# Substitutions in a minibinder against a bacterial DUF3876 protein

The target was a bacterial DUF3876 domain-containing protein, or possibly one domain of it: MKEEMLFNLDVFIGNWESVNLHPTVMIYKNDKGYLLSIIHINETTQQAQPATYEILADEIGYYIFYDLKRVNVTYDRKTDLLTLSSLGDYMRN

The starting design was a helical minibinder of 65 residues: PKEEAERLSQEAIDAVAGNPADEKRLKGIFSGALQFLAGAPESDQPQVYSILADFARGVIAKAAQ

A model of the two together, with the target as the first chain:
């Protein structure tokens, strides 16, 4: 499968909101690659408890390992929705 | 970049203050992101601050429509 069939993660750097009011997801990059941080908030303490994952790629597409399971990172150009398979859909402004 | 992101965050919240649901949502997003930044490696912080600033600018621009 050609690399051209995978979308360029640079265009998805940004702040992504869950359509179901789940924690915000931020996509960014550093020297190690592209990172995806899920910004959990502890409602009792009001403290952020971020969990950061490296976005990986294979012949199928982009994914993260979430709780030791593969979660695909996919994007629909028509709706501008980012989907983290078992975690749901995310939108941006 | 930190001061600018914080300023723009407050400006965005002020721009939607007439909508309590949006105001609460934005306050949560900015609070969580700024706390995340405080714990992030220094090398990551400039880009994450830029992401927050861009998000805040988008909110401000949409509210002005």
């Amino acid at each position: 499968m050609k690399e051209e069939m995978l979308f360029n993660l640079d265009v998805f750097i940004g702040n992504w909101e869950s359509v179901n009011l789940h924690p915000t997801v931020m996509i960014y990059k550093n020297d190690k690659g592209y990172l995806l941080s899920i910004i959990h908030i502890n409602e009792t303490t009001q403290q952020a408890q971020p969990a950061t994952y490296e976005i990986l790629a294979d012949e199928i597409g982009y994914y993260i390992f979430y709780d030791l399971k593969r979660v695909n990172v996919t994007y629909d150009r028509k709706t501008d929705l980012l989907t983290l398979s078992s975690l749901g859909d995310y939108m941006r402004n | 970049p930190k001061e600018e992101a914080e300023r723009l965050s407050q400006e965005a919240i002020d721009a939607v203050a007439g909508n309590p649901a949006d105001e609460k949502r934005l306050k949560g997003i900015f609070s969580g992101a700024l706390q995340f930044l405080a714990g992030a490696p220094e090398s990551d912080q400039p880009q994450v601050y830029s992401i927050l600033a861009d998000f805040a600018r988008g909110v401000i621009a949409k509210a002005a429509q």

Every structure and every effect on binding described here came from computation rather than experiment.

The site lay mostly on the target's strands, where M26, Y28, I39 and P50 offered a largely nonpolar surface alongside polar N15 and acidic E17. Loops added residues such as I13, N30 and E43. The binder faced this surface with its second and third helices. Each trial was compared with the best design so far, called the template, and all substitutions were in the binder.

## Trial 1: F36→W/I51→Q

When F36→W/I51→Q was made in the starting design, predicted binding fell sharply. In helix 2, F36 had rested against target M26, Y28, S37, I39 and P50, while I51 in helix 3 had covered target I13, G14, N15, M26 and Y28. The variant could not be placed reliably. A bulkier ring or a polar amide might have disturbed this packing, but their effects could not be separated.

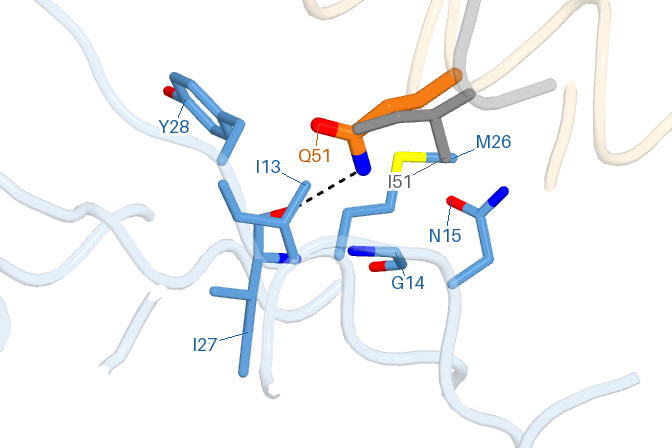
I51→Q, with the old side chain in gray, the new one in orange and target residues, including I13, M26 and Y28, in blue. Dashes in these pictures mark polar contacts in a single prediction; some don't hold up in repeat predictions, and the text doesn't count them.

## Trial 2: Q35→M

The predicted outcome of Q35→M for target engagement was a large loss. From helix 2, Q35 had hydrogen-bonded to the backbone of target Q46 and A48 and lain against target Q47 and A48. No trustworthy arrangement emerged for the variant. Methionine has similar reach but lacks the amide, suggesting that those hydrogen bonds mattered.

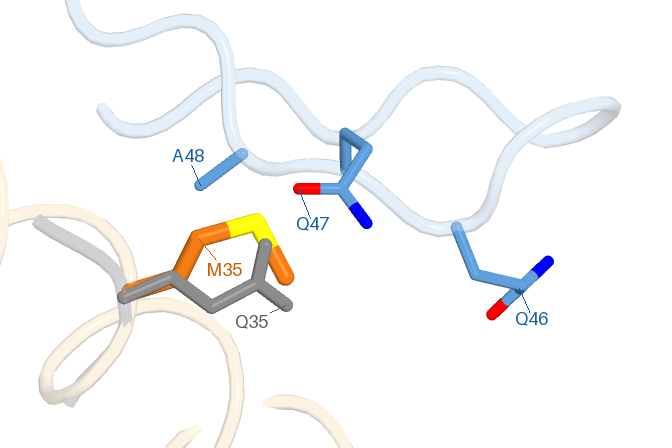
Q35→M, laid onto the template's pose, beside target Q46, Q47 and A48.

## Trial 3: I29→Q

I29→Q was predicted to improve binding greatly, and the variant became the template. Isoleucine in helix 2 had simply leaned on target E17, whereas glutamine kept that contact and added a hydrogen bond. Giving the carboxylate a polar partner probably explained the gain in this background.

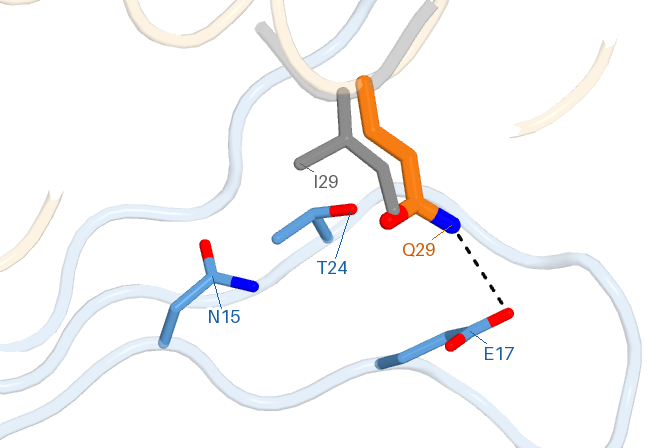
I29→Q near target N15, E17 and T24.

## Trial 4: D44→T/K62→S

With D44→T/K62→S in helix 3, modelled binding dropped steeply. D44 had contacted target Y28 and hydrogen-bonded to target N30, while K62 had only grazed target N93. The variant had no dependable placement, so the cause remained unresolved.

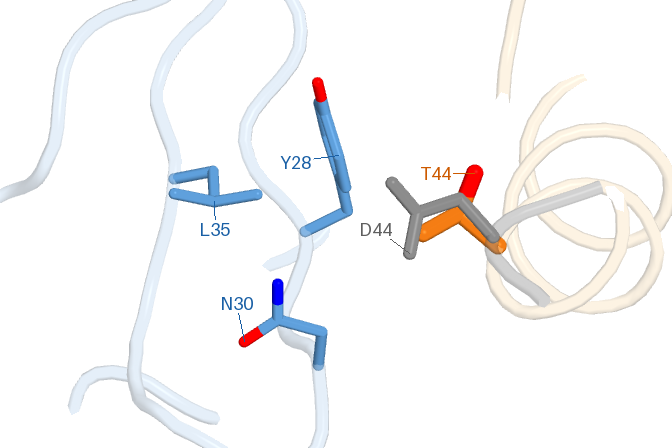
D44→T beside target Y28, N30 and L35.

## Trial 5: D44→N/F55→K

For D44→N/F55→K, the computed outcome was a large loss of binding. Binder N44 still met target Y28 but no longer reached N30. Farther along helix 3, K55 lay against target N15 as phenylalanine had, and binder I51 lost contact with target Y28. The pair may have loosened the seating of this helix, though neither substitution could be blamed alone.

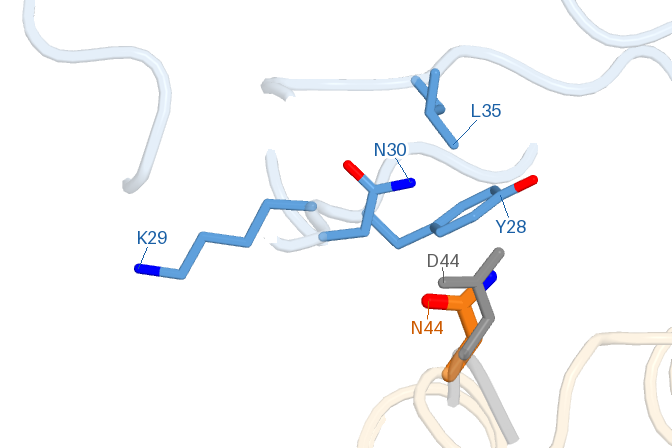
D44→N with target Y28, K29, N30 and L35.

## Trial 6: G28→K/V48→L

G28→K/V48→L improved predicted binding, and both substitutions were carried forward. Glycine in helix 2 had made no lasting contact, but lysine lay along target I41 and formed a salt bridge with target E43. Lysine suits such a spot because it has a nonpolar stem and a charged tip.

In helix 3, L48 kept valine's contact with target Y28 but not M26. Binder L37 and L52 now met target M26 as I51 left it, and binder R25 lost its packing against target E17. The gain could have come from the salt bridge, the repacking or both.

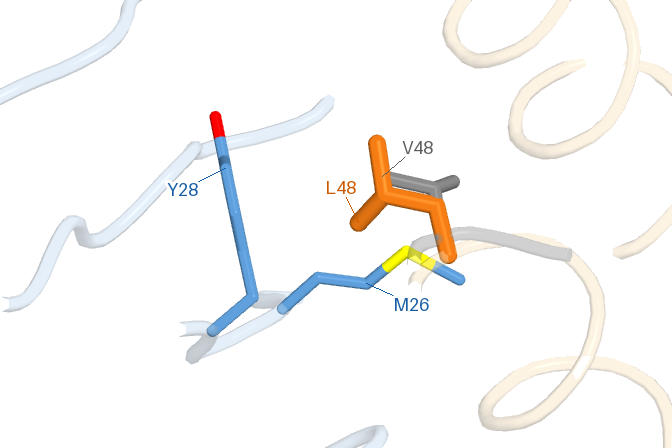
V48→L beside target M26 and Y28.

## Trial 7: Q47→I/L52→Y

Making Q47→I/L52→Y in helix 3 lowered predicted binding. Binder Q47 had rested on target Y28 and hydrogen-bonded to the backbone of target K29. Isoleucine, whose side chain cannot make that bond, only brushed target I13 and K29. Y52 gave up leucine's contact with target M26 and found no stable replacement. Either loss could have contributed.

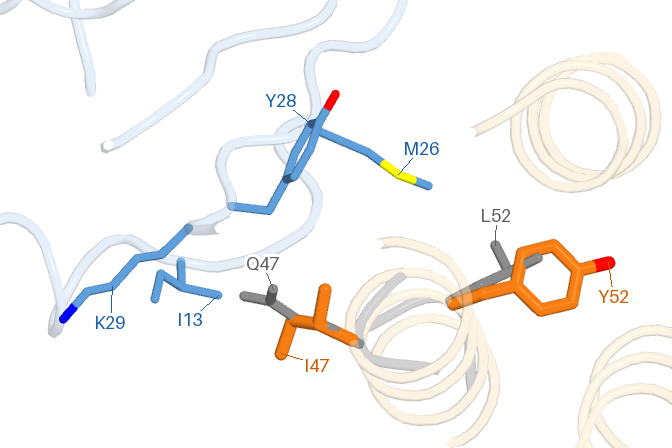
Q47→I/L52→Y with target I13, M26, Y28 and K29.

## Trial 8: R25→F/L52→R

The modelled result of R25→F/L52→R was weaker engagement. In helix 2, R25 had formed a salt bridge with target E17, whereas phenylalanine scarcely reached target L21. R52 stayed against target M26, hydrogen-bonded to N15 and made its own bridge to E17.

Other contacts shifted too. Binder Q29 traded packing against target E17 for a hydrogen bond to T24, binder L48 and I51 regained target M26, and I51 lost target Y28. The new interactions apparently did not repay what was disturbed.

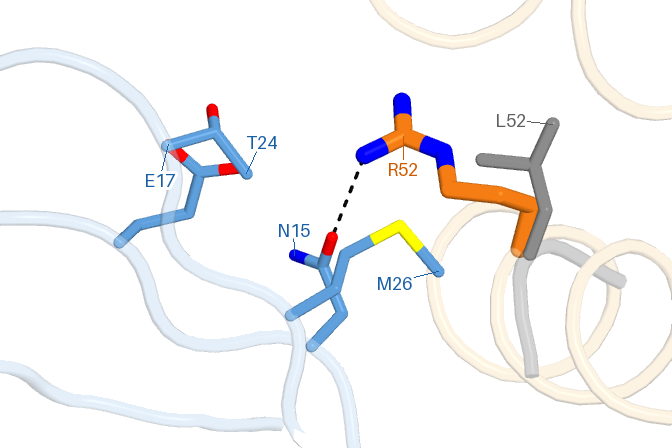
L52→R among target N15, E17, T24 and M26.

## Trial 9: D44→S

D44→S made little difference to predicted binding, and the template was retained. Aspartate had hydrogen-bonded to target N30, while serine only skimmed target Y28 and N30. Binder I51 also lost contact with target Y28. These contacts seemed dispensable here, which cautioned against using them alone to explain trials 4 and 5.

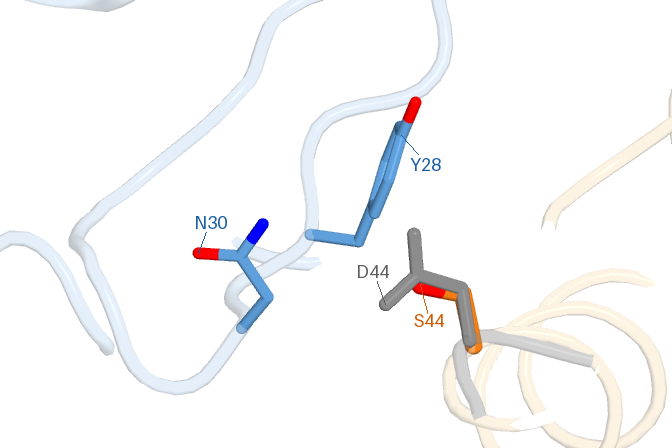
D44→S near target Y28 and N30.

## Trial 10: F36→D

When F36→D was introduced, computed binding went down sharply. The ring had spanned target M26, Y28, S37, I39 and P50, and without it no reliable complex was obtained. A short, charged side chain was probably a poor match for this mostly nonpolar patch, since it covers less surface and is costly to remove from water.

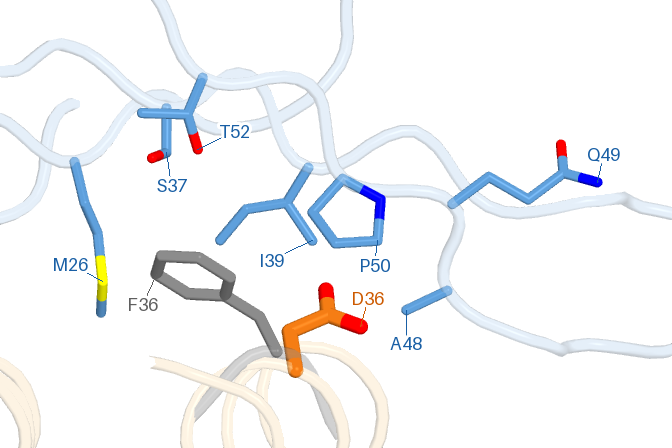
F36→D, laid onto the template's pose, with target residues including M26, S37, I39 and P50.

## Trial 11: D22→R/Q29→I

The predicted outcome of D22→R/Q29→I was an improvement in binding, and the pair entered the template. In helix 2, D22 had lacked a steady partner, but arginine formed a salt bridge with target E17. Back as isoleucine, position 29 still touched E17 but lost the hydrogen bond, while binder R25 gained contact with target L21.

Since glutamine had been strongly favored in trial 3, R22 plausibly took over as a polar partner for E17, although it was never tested alone.

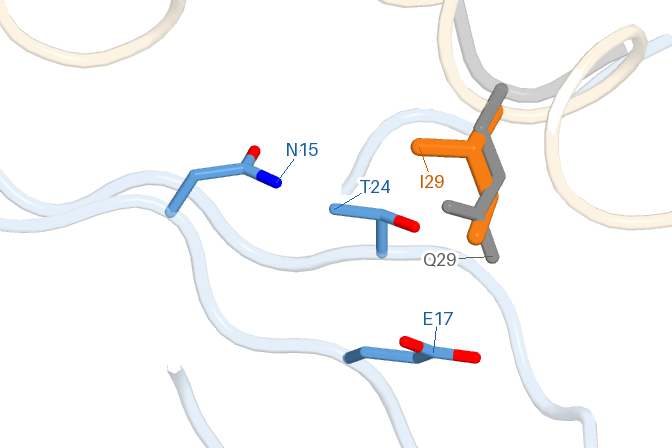
Q29→I near target N15, E17 and T24.

## Trial 12: L37→I/F55→Y

L37→I/F55→Y left modelled binding about the same and was not kept. In helix 2, I37 lost leucine's contact with target M26. Y55 preserved the ring's contact with target N15 and added a hydrogen bond to target E17. The changes may have cancelled, or each may have mattered little.

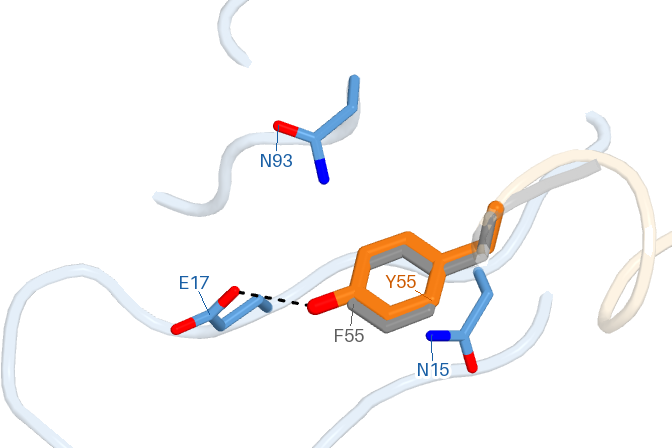
F55→Y beside target N15, E17 and N93.

## Trial 13: A33→W/F36→D

With A33→W/F36→D in helix 2, predicted binding fell far below that of the template. A33 had made only glancing contact with target M26 and I39, part of the patch covered by binder F36. The variant's position on the target was uncertain. F36→D had caused a large loss alone, and a big ring one turn away evidently did not rescue it.

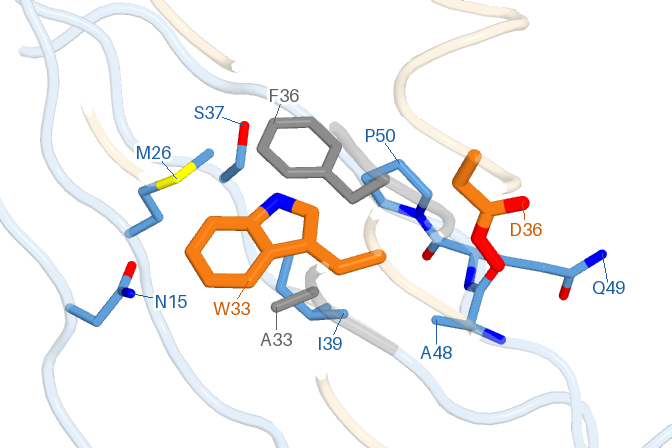
A33→W/F36→D with target residues including M26, S37, I39 and P50.

## Trial 14: R7→E/F55→R

The computed outcome of R7→E/F55→R was essentially no change in engagement, so the template stood. Position 7 in helix 1 had no persistent target contact before or after. F55 had simply rested on target N15, whereas arginine also hydrogen-bonded to its side chain and backbone, touched target R92 and formed a salt bridge with target E17. The cost of ordering and desolvating arginine may have offset these bonds.

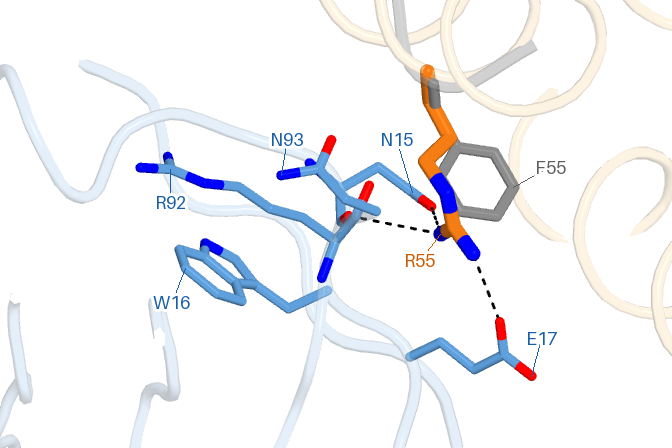
F55→R with target N15, W16, E17, R92 and N93.

## Trial 15: K28→T

K28→T was predicted to make no appreciable difference to binding, and lysine stayed. Threonine lost the salt bridge to target E43 and hardly reached target I41. Those contacts therefore seemed optional in this template, hinting that V48→L may have mattered more in trial 6.

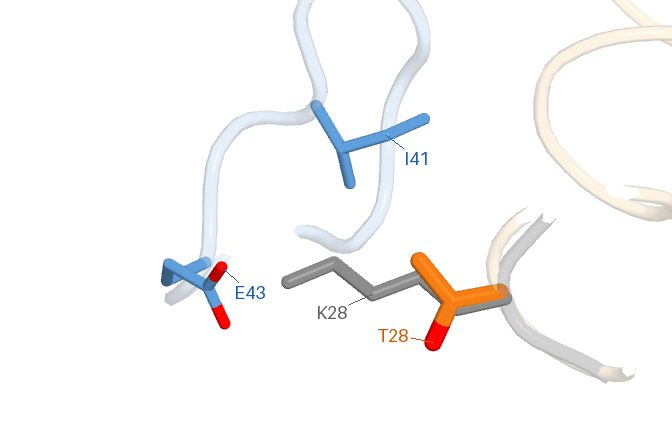
K28→T beside target I41 and E43.

## Trial 16: R25→L/I51→E

Once R25→L/I51→E was made, predicted binding went down. L25 kept contact with target L21 but lost the salt bridge to E17. E51 still met target I13 and G14 and hydrogen-bonded to the G14 backbone, yet no longer covered target N15, M26 or Y28. Lost charge pairing, reduced nonpolar packing or both could have been responsible.

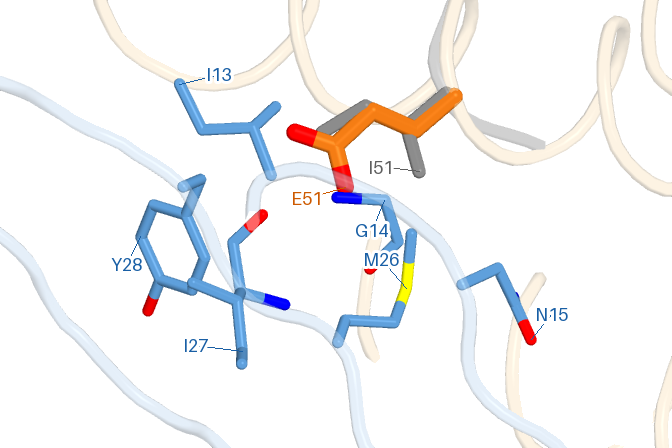
I51→E with target residues including I13, G14, M26 and Y28.

## Trial 17: I29→V

For I29→V, the modelled outcome was roughly unchanged binding, and isoleucine was retained. It had rested against target E17, while the shorter valine only grazed target N15, E17 and T24. With binder R22 and R25 paired to E17, close packing from position 29 apparently added little.

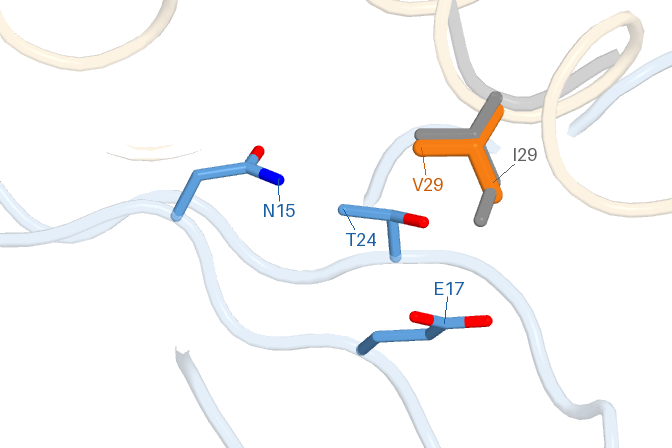
I29→V near target N15, E17 and T24.

## Trial 18: F55→Y

F55→Y alone had little effect on predicted binding and was not adopted. Tyrosine kept the contact with target N15 and also touched and hydrogen-bonded to target E17. As in trials 12 and 14, another partner for an already paired carboxylate seemed to offer little.

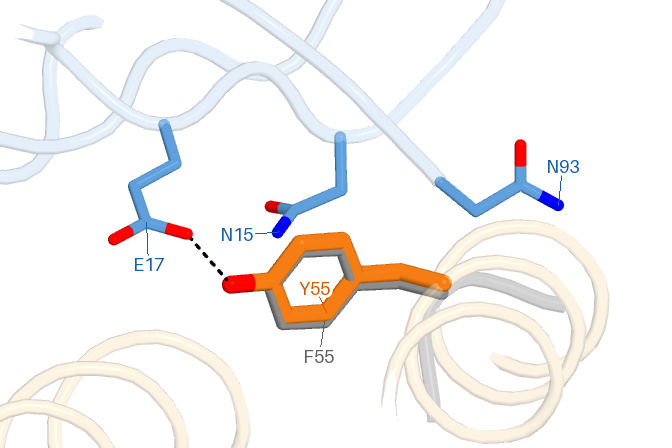
F55→Y with target N15, E17 and N93.

## The final design

The best design overall came from trial 11. It differed from the start by D22→R/G28→K/V48→L, had a confidently modelled interface and was predicted to bind far better.

Its sequence was: PKEEAERLSQEAIDAVAGNPAREKRLKKIFSGALQFLAGAPESDQPQLYSILADFARGVIAKAAQ

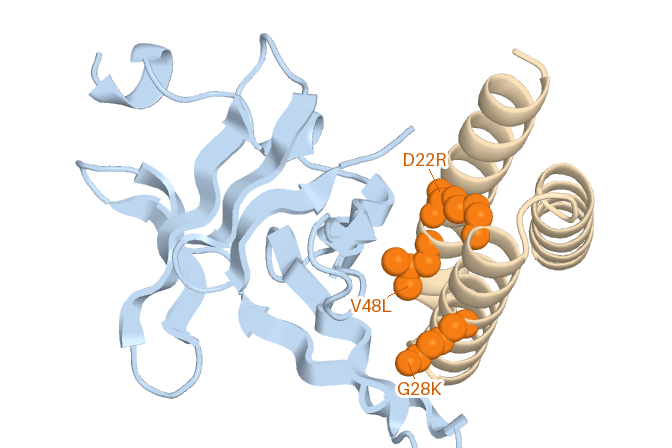
The whole final complex, with the target in pale blue, the binder in pale orange and side chains that differ from the start as orange spheres.

## What this target wants from a binder

The predictions favored a nonpolar core over target M26 and Y28, formed by binder F36, L48 and I51, together with glutamines at binder positions 35 and 47 that hydrogen-bonded to the target's backbone. The evidence was clearest for F36 and Q35, because the others were changed only in pairs.

They also favored polar partners for target E17: binder R25 with either Q29 or, in the best design, R22. Further bonds to E17 from position 55 brought no evident gain. That position accepted tyrosine or arginine, and the binder also tolerated T28, S44 and, with R22 present, V29.

The changes to avoid, by these predictions, were an acidic side chain at binder position 36 and loss of the amide at 35. Paired substitutions also warned, less conclusively, against polar residues at 51, nonpolar ones at 25 or 47, and tyrosine or arginine at 52, while D44→T/K62→S and D44→N/F55→K were strongly disfavored for reasons that remained unclear.